# Changing a minibinder against a head-tail joining protein

The target was a head-tail joining protein from Pseudomonadota.

Target sequence: MTVFDAALLTLFADPNLAEDALWRPGGMGAGQAIRVIRVQPQPVVDIGGAKLVQDGTVFDVPAAVAPAIAERDTIEANGQLYRVQAPPMPTMDGRVYRLDVVAI

Starting binder sequence: SPAVSQVADLFIEILRVIADPENYDPERVRYLIERAEEIAKKHPEAEMAYLDLLTAVRLLFQAGPHLHAVAKRVLKPVEAQKKAEEAAQ

In silico complex, binder last:
């Protein structure tokens, strides 16, 4: 266990940063409890007066608790259901998956 | 590895800077990240530690108004882990 592993455990446990969610493989079943961090889209970019509006939601999840998470799985968080729209992107040498999700 | 240990020490210092809202200086955080990058460029064995540092810091910054409090909570177990790693050397 590294200092970075200790940091990850604490970050995903933190009540002010992470939140409870249910991961359902294939969108079916009772689901498995996980912790996710909402990754905010880049702030609206005010370059030349233009604004970028992003309608996607990004969650990070520890790979250890969702090793088989895949496209078309669902995540339920704070009463909102989401579907994983793209293959999970591994970060931190595969210890964290970044999920592009859409509200359904 | 001494280089990996140096990157871990820089991560702890970043957490200390962020955990202290009265003296928080974003430029010092930027400087410490640059120091970790320099180590990773000189010492390939530390490249993974540098990438882990970047990921952990990016996640921490998702805390918004809670940034300083979350950094404070993260600091204690990270310091304890570093001490345990040093004792195992």

All structures and effects on binding described here were computed, and none was measured.

## Asp52→Trp/Leu59→Asp/Arg73→Leu

The calculation strongly disfavored this variant and could not place it reliably on the target. In the template, here the starting binder, Asp52 on helix 3 formed a salt bridge with target Arg95, and Arg73 on helix 4 formed one with target Asp14. Binder Leu59 lay against target Leu11, Phe12, Ile37 and Asp60. Putting a carboxylate into that largely oily site, beside another acid, was plausibly costly, though both salt bridges were removed too.

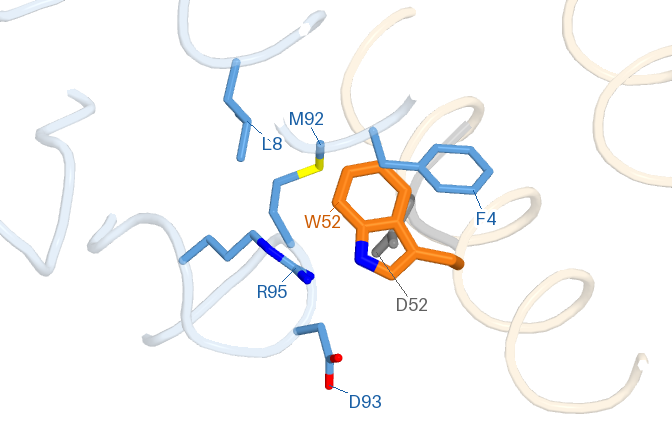
Asp52→Trp near target Phe4, Met92, Asp93 and Arg95, with the old side chain gray, the new one orange and target residues blue. Throughout, dashed lines are the polar contacts of just the one model drawn; the text goes by what most predictions agree on, which may be fewer bonds.

## Leu53→Ile/Val74→Glu/Gln81→Tyr

Computed binding fell sharply. Each new side chain kept its predecessor's partners, but binder Leu60, Pro77 and Val78 lost contacts. Glu74 on helix 4 now pressed a charge against target Ala7, Thr10 and Leu11, which may have unsettled the surrounding packing.

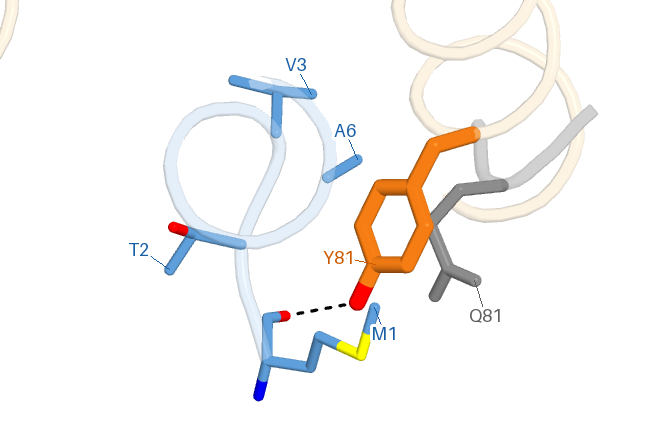
Gln81→Tyr beside target Met1, Thr2, Val3 and Ala6.

## Val74→Phe/Glu85→Leu

The modelled interface deteriorated badly. Binder position 85 only grazed the target before and after. Phe74 kept target Thr10 and Leu11 but lost Ala7, and binder Leu60, Pro77 and Val78 shed the same contacts as in the Glu74 variant. Position 74 therefore seemed to need a compact side chain as well as a nonpolar one.

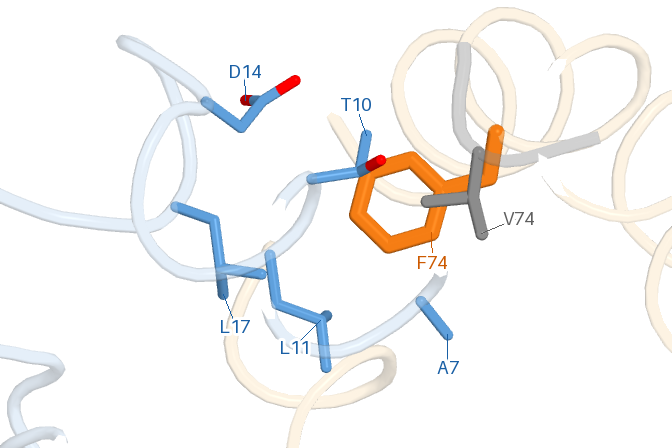
Val74→Phe among target Ala7, Thr10, Leu11, Asp14 and Leu17.

## Ala8→Phe/Asp52→Tyr/Gln62→Leu

This variant was disfavored by the calculation. On helix 1, Phe8 added contact with target Phe4, while Tyr52 exchanged the salt bridge for hydrogen bonds to target Asp93 and Arg95. Leu62 could not keep glutamine's hydrogen bond to the backbone of target Gln40, and binder Leu59 slipped off target Ile37. Those losses may have outweighed the gains.

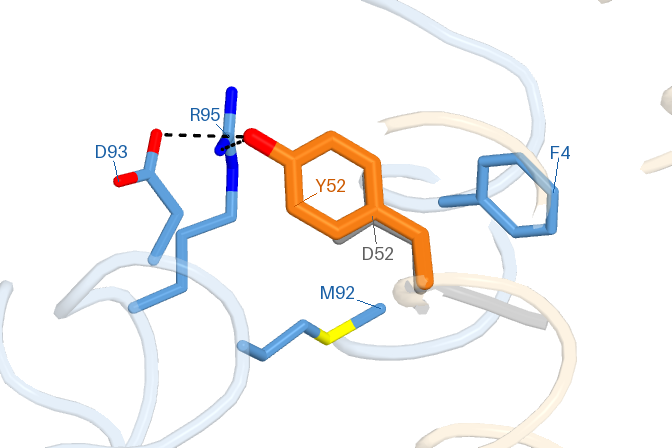
Asp52→Tyr with target Phe4, Met92, Asp93 and Arg95.

## Leu60→Phe/Gln62→Ser/Glu85→Arg

Computed binding went down. Binder Phe60 still touched target Leu11, Ser62 retained the hydrogen bond to target Gln40 but left Ile37 and Val39, and Arg85 hardly reached the target. New contacts appeared around target Val39, Gln42 and Ile47, while those with Thr2 and Val3 thinned. No single cause stood out.

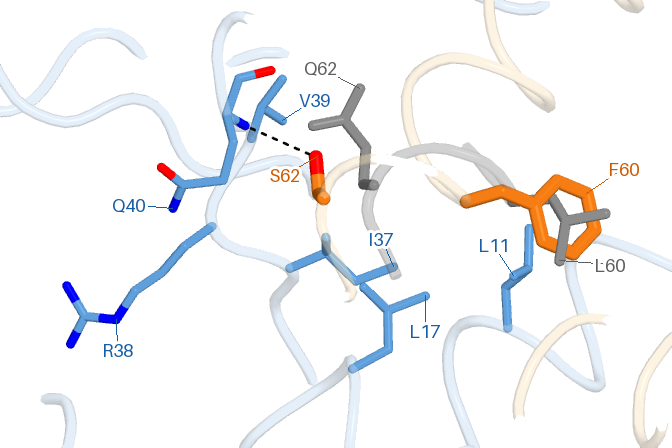
Gln62→Ser and Leu60→Phe near target Leu11, Ile37, Val39 and Gln40.

## Asp52→Tyr/Arg73→Glu/Gln81→Trp

The calculation rated this variant about level with the template, which was kept. Binder Tyr52 again hydrogen-bonded to target Asp93 and Arg95. Glu73 gave up the salt bridge to target Asp14, and Trp81 lost the backbone hydrogen bond to target Met1 while resting on Thr2 and Ala6. Either these polar links were dispensable or Tyr52 compensated.

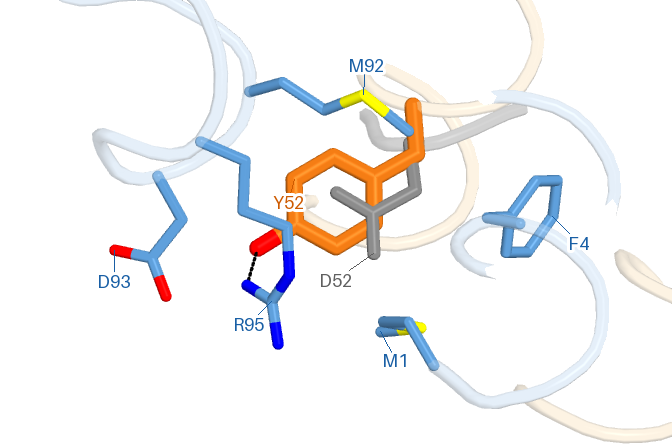
Asp52→Tyr with target Met1, Phe4, Met92, Asp93 and Arg95.

## Phe11→Met/Leu53→Arg/Arg73→Phe

Predicted binding dropped steeply, and no dependable binding arrangement emerged. In the template, binder Phe11 and Leu53 both lay against target Phe4. Removing a ring and introducing a charge there probably spoiled a hydrophobic cluster, although the salt bridge from position 73 was also gone.

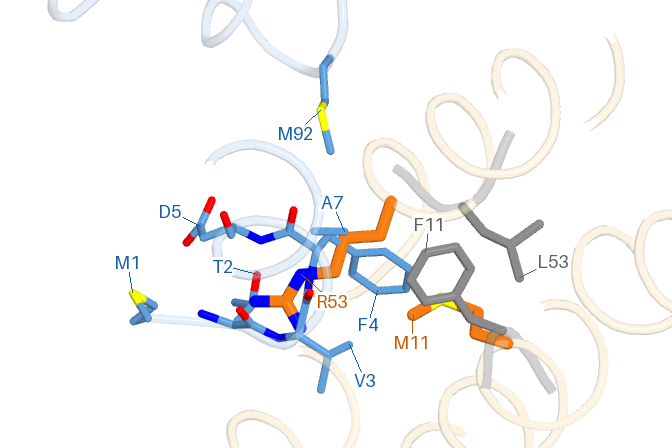
Phe11→Met and Leu53→Arg, laid onto the template's pose, near target Val3, Phe4 and Ala7.

## Val78→Tyr/Gln81→Trp/Glu85→Tyr

The calculation heavily disfavored these aromatic changes on helix 4. All three reached target Val3, and Tyr78 hydrogen-bonded to its backbone. However, binder Val74 lost target Ala7 and Leu11, and Pro77 lost Thr10. The combined bulk may have levered the helix away from its close fit.

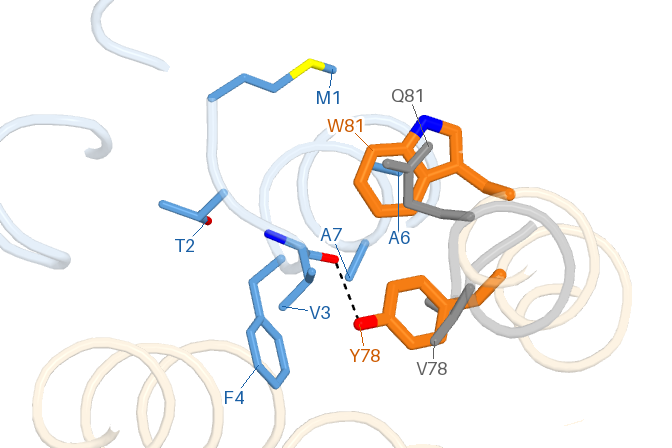
Gln81→Trp and Val78→Tyr beside target Met1, Val3, Ala6 and Ala7.

## Ala49→Val/Leu53→Tyr/Ala56→Val

With these changes on helix 3, the modelled interface deteriorated. Binder Tyr53 added target Val3 and Val56 reached target Phe4, but Val49 and Phe11 both lost Phe4. The salt bridge between binder Asp52 and target Arg95 also broke. The larger side chains seemingly displaced existing contacts as they made their own.

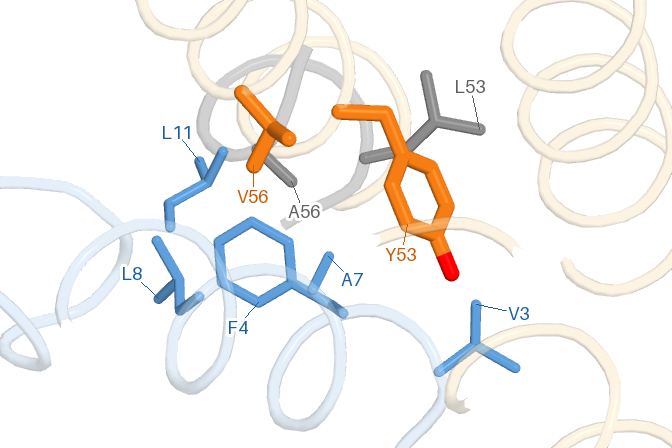
Leu53→Tyr and Ala56→Val near target Val3, Phe4 and Leu11.

## Phe11→Val/Leu60→Tyr

Computed binding went down by a wide margin. Binder Val11 touched target Phe4 but no longer Ala7, while Tyr60 stayed on target Leu11. Contacts faded along helix 3, at binder Leu53, Leu59 and Gln62. A cavity at position 11, crowding at 60, or both could explain this.

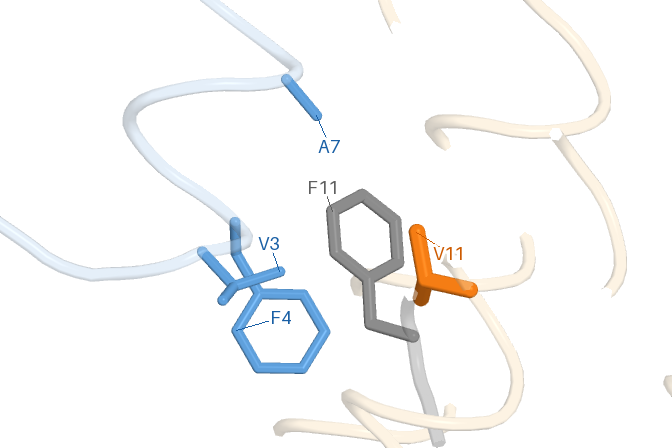
Phe11→Val beside target Val3, Phe4 and Ala7.

## Ala49→Leu/Gln62→Ser

The calculation favored this pair, and the variant became the template. Binder Leu49 remained on target Phe4, and Ser62 left target Ile37 but kept the backbone hydrogen bond to Gln40. Elsewhere, binder Arg30 and Glu34 reached target Ile47, and Tyr50 hydrogen-bonded to the backbone of target Gly48. These additions may have helped, but Ser62 had also appeared in a disfavored variant, so neither change could claim the gain alone.

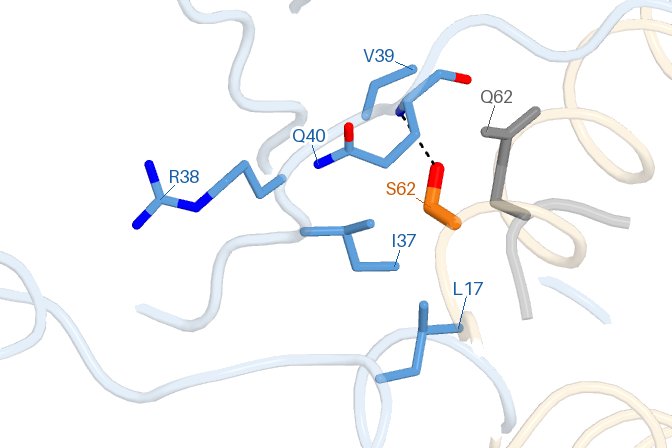
Gln62→Ser near target Ile37, Arg38, Val39 and Gln40.

## Leu59→Ile/Val78→Arg/Lys82→His

The modelled interface became much poorer. Binder Ile59 kept target Leu11 and Ile37 but lost Asp60. Val78 had covered target Val3, Ala6 and Ala7, and Lys82 had touched Val3, yet neither replacement held a lasting contact. Arginine, long and charged, was probably ill suited to that small nonpolar patch.

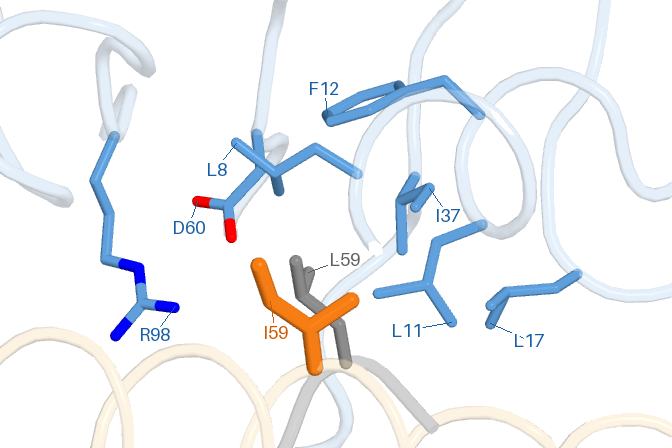
Leu59→Ile among target Leu8, Leu11, Phe12, Ile37 and Asp60.

## Arg73→Asn/Val78→Ile/Glu85→Asn

Computed binding was essentially unchanged, so the template stayed. Binder Asn73 replaced the salt bridge to target Asp14 with a hydrogen bond, Ile78 touched only target Val3, and Asn85 lost glutamate's hydrogen bond to that residue's backbone. A new hydrogen bond from binder Thr55 to target Thr91 may have offset some of the losses.

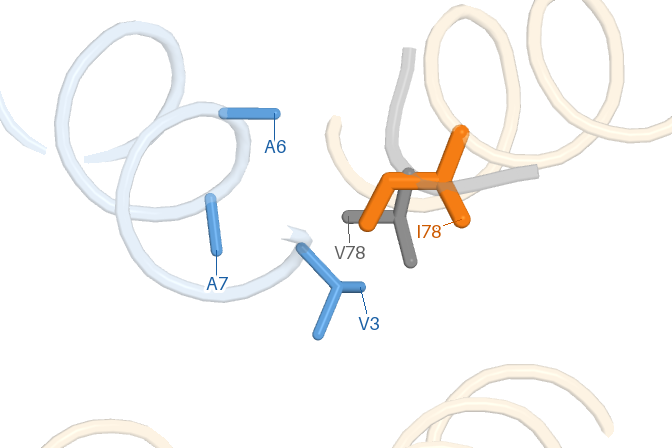
Val78→Ile beside target Val3, Ala6 and Ala7.

## Leu49→Ala/Asp52→Ser/Pro77→Ala

The modelled interface improved, and this variant became the new template. Binder position 49 returned to alanine, still touching target Phe4. Ser52 traded the salt bridge for hydrogen bonds to target Asp93 and Arg95, while binder Leu51 gained target Met92 and Asp93. A small, neutral hydroxyl plausibly suited a loop carrying both charges. Ala77 settled on target Thr10, which proline had only brushed, and may have steadied helix 4. Binder Arg30 and Glu34 lost target Ile47, so those contacts appeared dispensable.

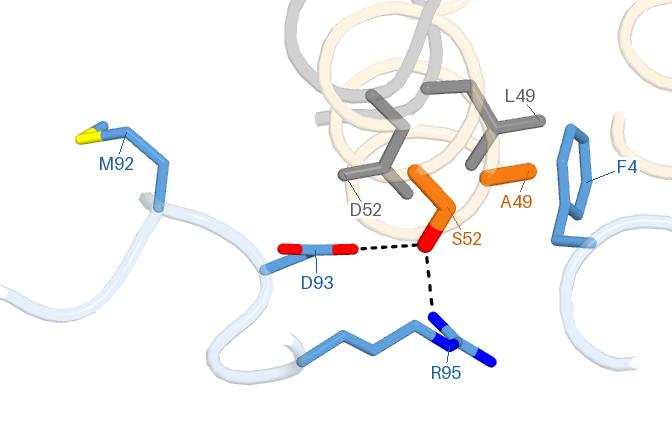
Asp52→Ser and Leu49→Ala near target Phe4, Met92, Asp93 and Arg95.

## Ala8→Glu/Phe11→Tyr/Ala69→Leu

Computed binding went up, and all three changes entered the template. Binder Glu8 lay against target Val3 and Phe4, presumably through its methylene groups, where alanine had scarcely reached. Tyr11 preserved the aromatic contact with target Phe4 and Ala7, and Leu69 just grazed target Asn16. Binder Leu59 also gained target Leu8, although Ala49 lost Phe4. Fuller coverage of the target's first helix was a plausible reason for the gain.

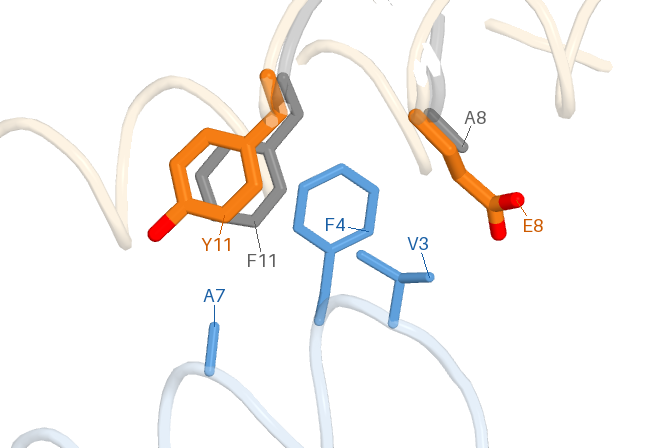
Phe11→Tyr and Ala8→Glu beside target Val3, Phe4 and Ala7.

## Arg58→Tyr/Val70→Phe

This pair was strongly disfavored by the calculation. Binder Tyr58 replaced a like-charge encounter with target Arg98 by a hydrogen bond, but sacrificed the salt bridge to target Asp60. Phe70 added target Asn16 to valine's contacts with Asp14 and Leu17, while binder Leu59, Leu60 and His66 each lost a partner. Crowding by the ring and the missing salt bridge were both possible causes.

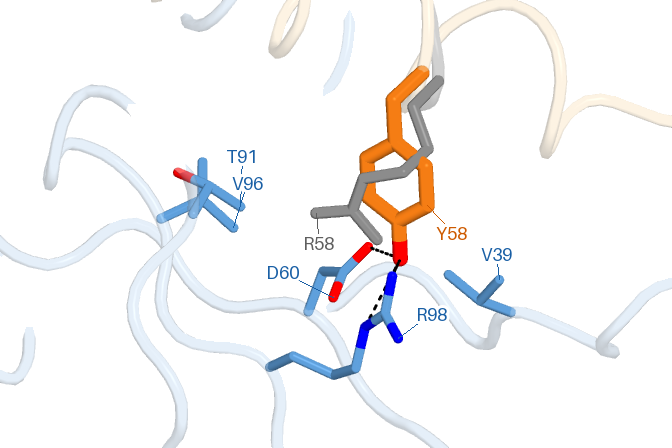
Arg58→Tyr among target Val39, Asp60, Thr91, Val96 and Arg98.

## The best design and what the target wants

The best design carried Ala8→Glu/Phe11→Tyr/Asp52→Ser/Gln62→Ser/Ala69→Leu/Pro77→Ala. Its predicted binding was far better than the starting binder's, and its interface was modelled with confidence.

Final binder sequence: SPAVSQVEDLYIEILRVIADPENYDPERVRYLIERAEEIAKKHPEAEMAYLSLLTAVRLLFSAGPHLHLVAKRVLKAVEAQKKAEEAAQ

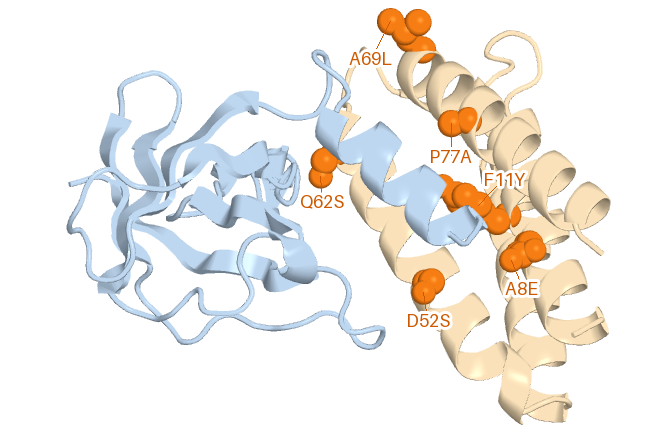
The final complex, with the target pale blue, the binder pale orange and side chains that differ from the start as orange spheres.

Because changes always came in groups, individual preferences remain inferences. The predictions favored close hydrophobic packing on the target's first helix, especially Val3, Phe4, Ala7 and Leu11. On the binder, this meant an aromatic ring at 11, leucines at 53, 59 and 60, and compact nonpolar residues at 74, 77 and 78. Valine at 70 covered nearby target Leu17.

Around that core, the calculation favored designs with serine at binder position 52, facing target Asp93 and Arg95, and arginine at 58, paired with target Asp60. Binder Arg73 and Gln81 bonded to target Asp14 and Met1, but both could be replaced in variants with little computed change.

The predictions argued against charges at binder positions 53, 59, 74 and 78, and against aromatic bulk at 60, 70, 74 and 78. Extra contacts from a larger side chain often came with losses among its neighbors, so the favored designs were those that kept helices 3 and 4 closely seated on the target.